Minibinder variants against a ShKT domain-containing protein

A tryptophan on a strand, flanked by other aromatic and aliphatic side chains, marks the site on this target, a ShKT domain-containing protein from Sordariomycetes. Structures and outcomes here are computed, not measured, with binding judged by rating each predicted interface.

Target: MCYFDHQLWPCGWWKWGNFREQCPKEYRTGETCGLKLIFNTYLEPEPCKMCDQIDKKQRRLNKMMEDVRRWRNEGNRRATIEKTETEMRALNSQIGTMWVEHEARKNAISY

Starting binder, 63 residues: QTAFQRYVVRLIAIFRRFEETGDPRAHREFERAREEARREGVVFSAMMLELLRQHEEYMRRHQ

The predicted pose of the binder on its target:
Amino acid sequence: MCYFDHQLWPCGWWKWGNFREQCPKEYRTGETCGLKLIFNTYLEPEPCKMCDQIDKKQRRLNKMMEDVRRWRNEGNRRATIEKTETEMRALNSQIGTMWVEHEARKNAISY
Amino acid sequence: QTAFQRYVVRLIAIFRRFEETGDPRAHREFERAREEARREGVVFSAMMLELLRQHEEYMRRHQ
């Protein structure tokens, strides 16, 4: 069957919704056209789940950056700063991986 | 609404006009709108490009 609803997120992620109707031209032949077509597009105003998770981790990273800057100004926090900077590098790497996976998901059919 | 979302809505509206009225200009308008989106800096994912390709194929088969 040809026509389905379509949900579209701001980042470009999308998914199919409900079946809506058979293509009128397909009815004449009794064969499916082999295509999936959009009946209605429903725009999602909020970020997709993956974008939201990346944003949360970015905010955590920003907080850690602010903490390190404050501690450097205060002094006598060398071990804490070193530990936090190690954690920041790990978190930044995780964010990068999530971003790559999200882009790959959106491009699953590309070479 | 992002530019990406605006262009997707516009592309589907062009397609719907083809389906509802048989407008022979719809395929060309669809192609022009995709090119305009590219010039504005909109990057369509491969997943979205395949979806758009299916709408173009439908119009090609039935024009």

Each variant places its mutations in the binder, starting from the best design so far.

Q: In binder helix 1, F4 rests on target L8 and G12, while Q5 touches target L8, P10 and L43 and hydrogen-bonds to the L8 backbone. What do F4R and Q5A do?

A: The ranking hardly changes, and the start is retained. R4 bonds to the target's C11 backbone but nears its like-charged K106, and A5 touches only target L8. Neighboring contacts also disappear, so the tie has no clear explanation.

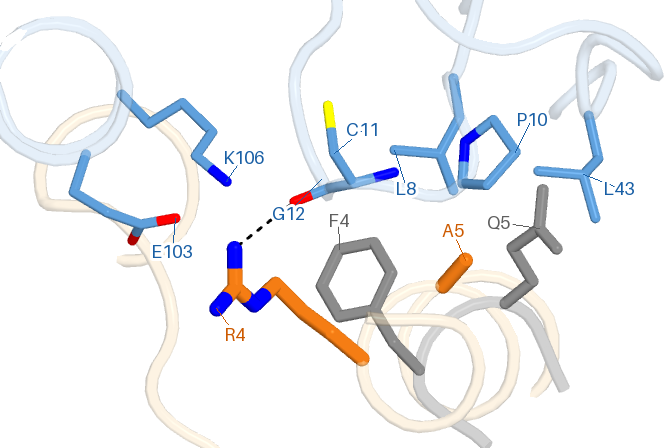
F4R and Q5A near target L8, C11 and K106, with old side chains gray, new ones orange and target residues blue. In every panel, a dashed line is a polar contact in that particular model; the text follows the consensus of the predictions, so the two can differ.

Q: How does F4L alone fare against target L8 and G12?

A: It is predicted to strengthen binding and is carried forward. L4 keeps both contacts, binder T2 gains a hydrogen bond to the target's P10 backbone, and binder Q5 reaches target W9. The smaller hydrophobic side chain may let the helix settle closer.

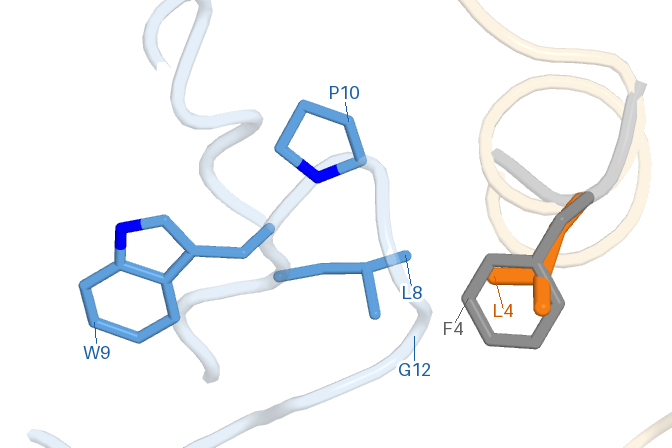
F4L beside target L8, W9, P10 and G12.

Q: Binder R16 in helix 1 touches target F39, and binder E57 in helix 3 touches target L35. What follows from R16P and E57K?

A: The variant ranks far lower, with no reliable placement on the target. Proline plausibly disrupts the helix, though the charge reversal could also contribute.

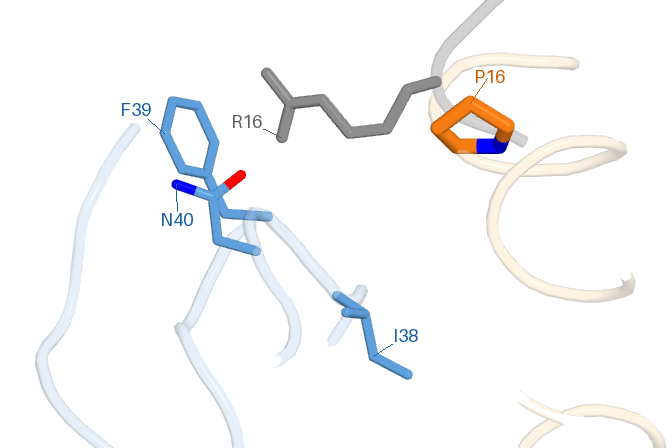
R16P beside target I38, F39 and N40.

Q: Binder Q5 now bonds to the backbone of target L8 and E44, and binder R16 still meets target F39. What about Q5W with R16I?

A: Predicted binding is much weaker, and the complex cannot be modelled with confidence. Tryptophan probably cannot replace glutamine's hydrogen bonds, but neither mutation is tested alone.

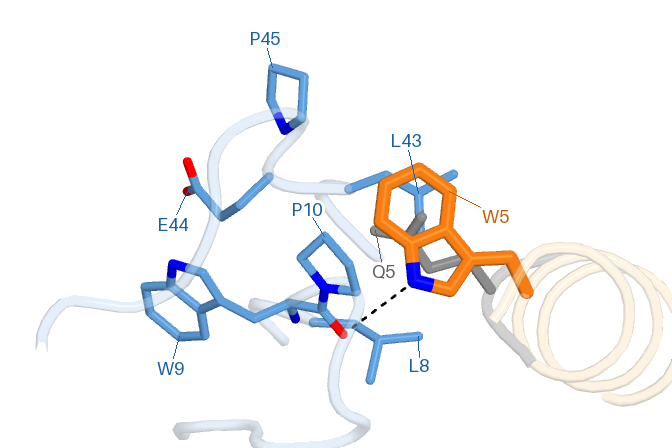
Q5W among target L8, P10, L43 and E44.

Q: Binder L4 lies against target L8 and G12. What does L4W do?

A: It is predicted to weaken binding greatly. W4 keeps those contacts and bonds to the target's P10 backbone, but binder T2 loses its own bond there, and binder Q5 leaves target W9 and P10. The large ring seems to displace its neighbors.

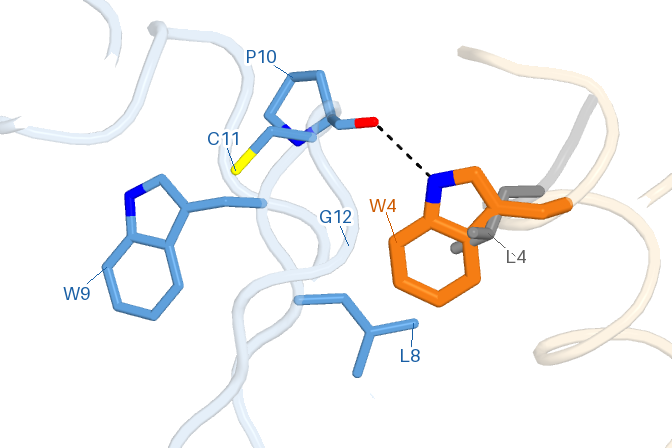
L4W beside target L8, P10 and G12.

Q: In helix 3, binder A46 touches target N107, and binder L51 sits among target H6, W14, W16 and I38. How do A46Y and L51V compare?

A: They rank far higher, and both are kept. Y46 retains a hydrogen bond from its backbone to target N107, V51 touches target W14, W16 and I38, and binder S45 gains a bond to target W14. A shorter side chain may fit better against the tryptophans, although the credit cannot be divided.

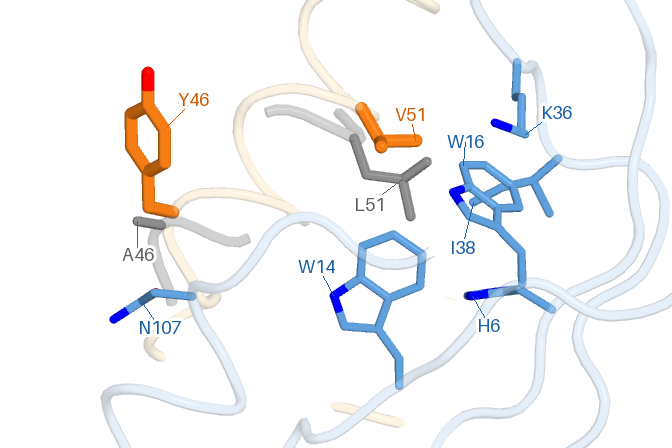
A46Y and L51V with target W14, W16, I38 and N107.

Q: Binder I12 in helix 1 meets target I38, and binder M47 in helix 3 meets target W14 and I109. What happens with I12F and M47Y?

A: Predicted binding stays about level, so neither is adopted. F12 adds target H6, and Y47 hydrogen-bonds to target W16. These gains may be offset as binder S45 loses its bond to target W14 and binder V51 leaves target I38.

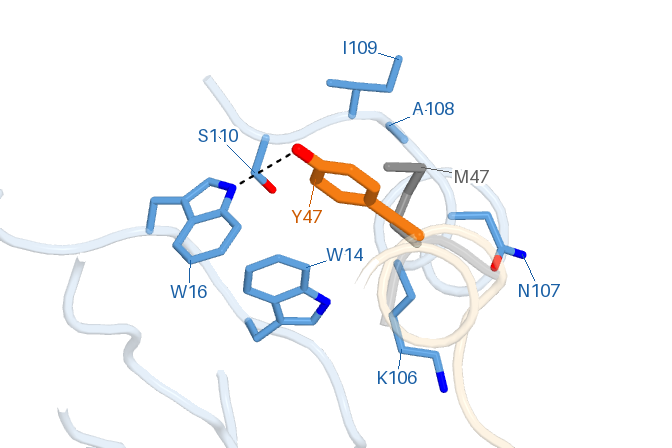
M47Y near target W14, W16, I109 and S110.

Q: Binder Y58 in helix 3 touches target M1, C23, K25, E26 and L37. What results from Y58F together with I12L, opposite target I38?

A: This variant ranks much lower. The binder shifts, neither new residue holds a steady contact, and salt bridges to target K25 and E26 vanish. The tyrosine hydroxyl, isoleucine's shape or both may help seat the binder.

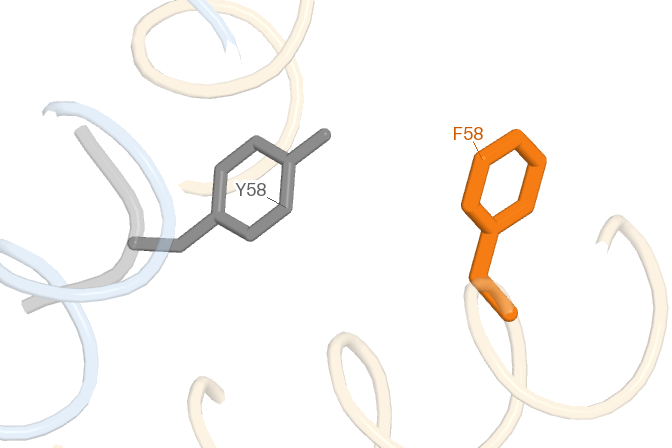
Y58F with the old binder laid onto the new pose, and no target residue near enough to draw.

Q: Binder S45, in a loop, bonds to target W14 and the K106 backbone, while binder M48 in helix 3 lies on target H6 and W14. What do S45D and M48Y do?

A: They are predicted to weaken binding sharply, leaving no dependable binding mode. Aspartate cannot donate a hydrogen bond as serine does, and tyrosine may crowd the target's rings, so either could be responsible.

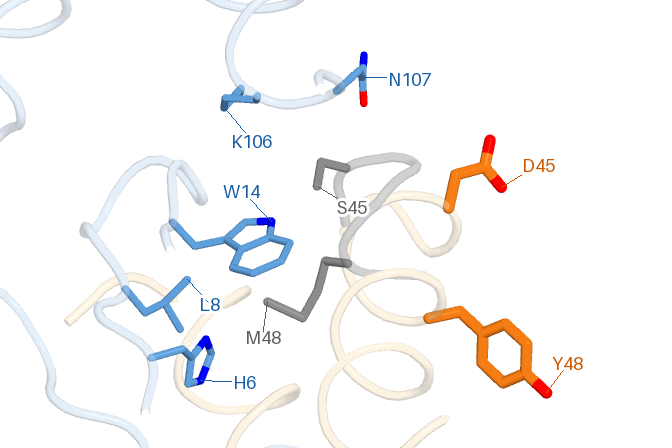
S45D and M48Y laid onto the earlier pose, near target H6, W14 and K106.

Q: Binder R61 in helix 3 forms a salt bridge with target E26. How does R61K fare with M48G, opposite target H6 and W14?

A: The pair ranks far lower, and no convincing complex emerges. Lysine keeps the charge, whereas glycine removes packing and tends to loosen helices, making M48G the likelier, though unproven, cause.

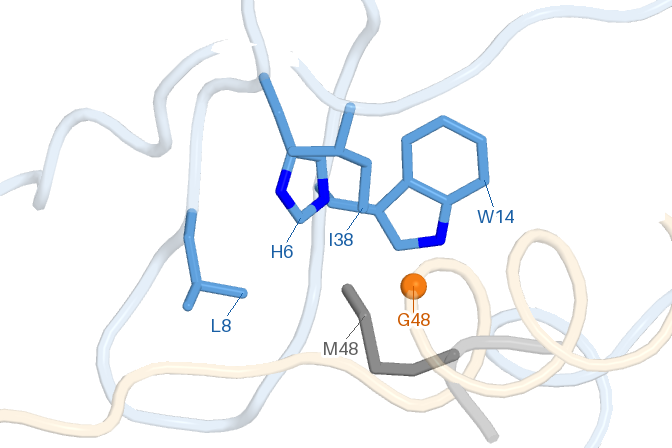
M48G facing target H6, L8, W14 and I38.

Q: What does Y58V alone do where the binder's ring spans target M1, C23, K25, E26 and L37?

A: The variant is predicted to bind more weakly. V58 reaches only target M1, and the salt bridges to target K25 and E26 are lost. Valine appears too short to cover this patch.

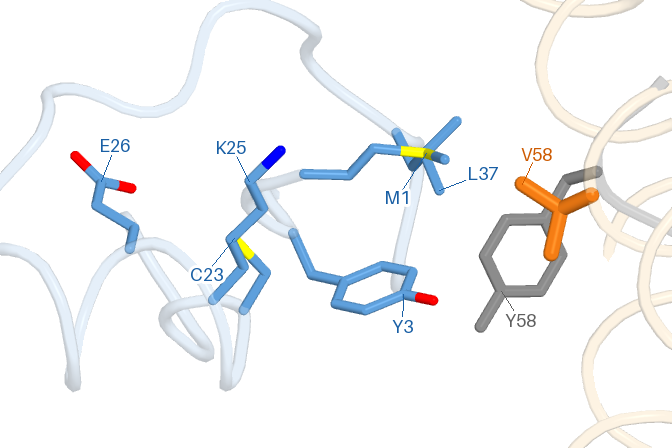
Y58V with target M1, C23, K25, E26 and L37.

Q: Binder R16 contacts target F39, and binder M47 contacts target W14 and I109. What about R16Y with M47L?

A: The design ranks much lower, and its position on the target is uncertain. Both residues are chemically plausible here, and there are no reliable contacts to explain the drop.

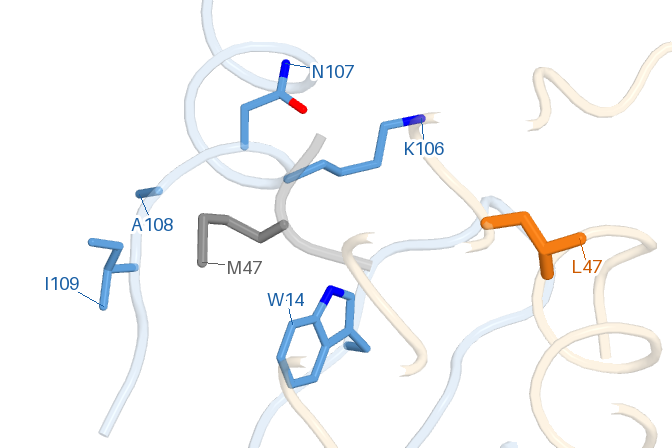
M47L laid onto the earlier pose, beside target W14 and I109.

Q: Binder H55 in helix 3 rests on target L37 and I38 and bonds to the I38 backbone. What follows from H55F plus M47G, opposite target W14 and I109?

A: Binding is predicted to weaken. F55 keeps the packing without the hydrogen bond, and G47 only grazes the target. Either loss could matter, as could the broken salt bridge to target E26.

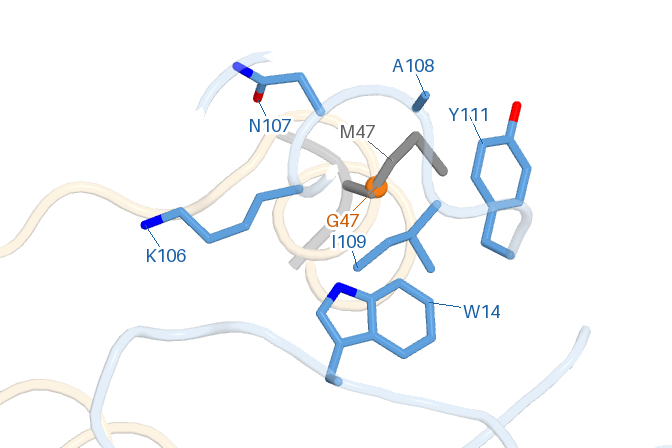
M47G near target W14, N107, I109 and Y111.

Q: Binder M47 and M48 share target W14 and also reach its I109 and H6, respectively. How do M47I and M48Y fare?

A: They rank far lower, without a trustworthy bound arrangement. Tyrosine may again be too bulky, though branched isoleucine could also fit poorly.

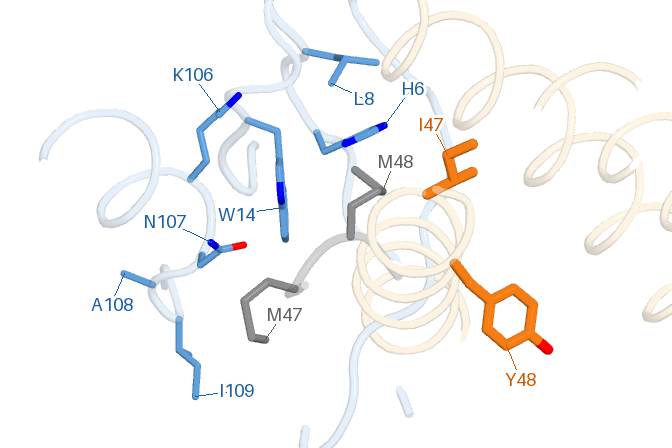
M47I and M48Y laid onto the earlier pose, near target H6, W14 and I109.

Q: Binder H62, late in helix 3, touches target K25 and bonds to target E26. What happens when H62F joins M48R, opposite target H6 and W14?

A: Much weaker binding is predicted, and the binder finds no clear placement. A charge against the target's rings may be costly, and phenylalanine cannot supply histidine's hydrogen bond.

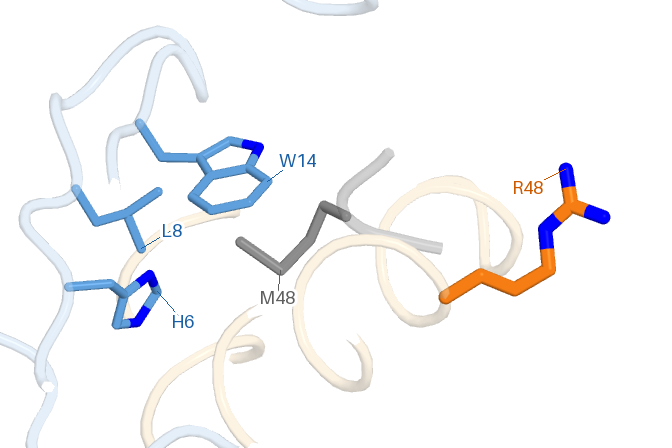
M48R laid onto the earlier pose, facing target H6, L8 and W14.

Q: Binder E19 in helix 1 bonds to target Y3 and pairs with the charge of target K25. What does E19A do alongside M47S, opposite target W14 and I109?

A: The variant is predicted to bind more tightly, and both mutations stay. A19 merely brushes target Y3, while S47 hydrogen-bonds to target W14 and the K106 backbone. Binder Q54 also regains a bond to the target's K36 backbone. Serine's small polar group may suit this spot, though its effect is not isolated.

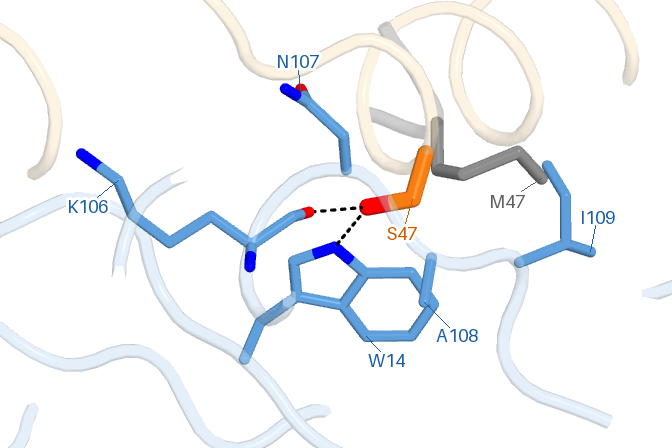
M47S beside target W14, K106 and N107.

The best design overall carries F4L, E19A, A46Y, M47S and L51V. It ranks far higher than the start, and its interface is confidently predicted.

Final binder: QTALQRYVVRLIAIFRRFAETGDPRAHREFERAREEARREGVVFSYSMLEVLRQHEEYMRRHQ

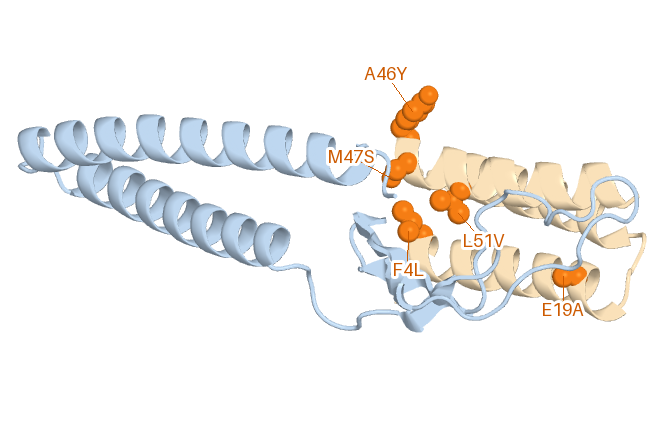
The final complex, with the target pale blue, the binder pale orange and side chains that differ from the start as orange spheres.

Around target W14, the predictions favor compact or flexible binder side chains: serines at 45 and 47 for hydrogen bonds, with methionine at 48 and valine at 51 for packing. Binder Y46 sits alongside, against target N107. In helix 1 they favor leucine at 4 and glutamine at 5 against target L8, and isoleucine at 12 against target I38. Farther along helix 3, they favor histidine at 55 to bond with the target's backbone and tyrosine at 58 to cover its L35 and L37.

The predictions argue most directly against tryptophan at binder position 4 and valine at 58. Every variant replacing binder M48 or R16 also ranks far lower, so both are best retained, although that evidence comes entirely from paired mutations.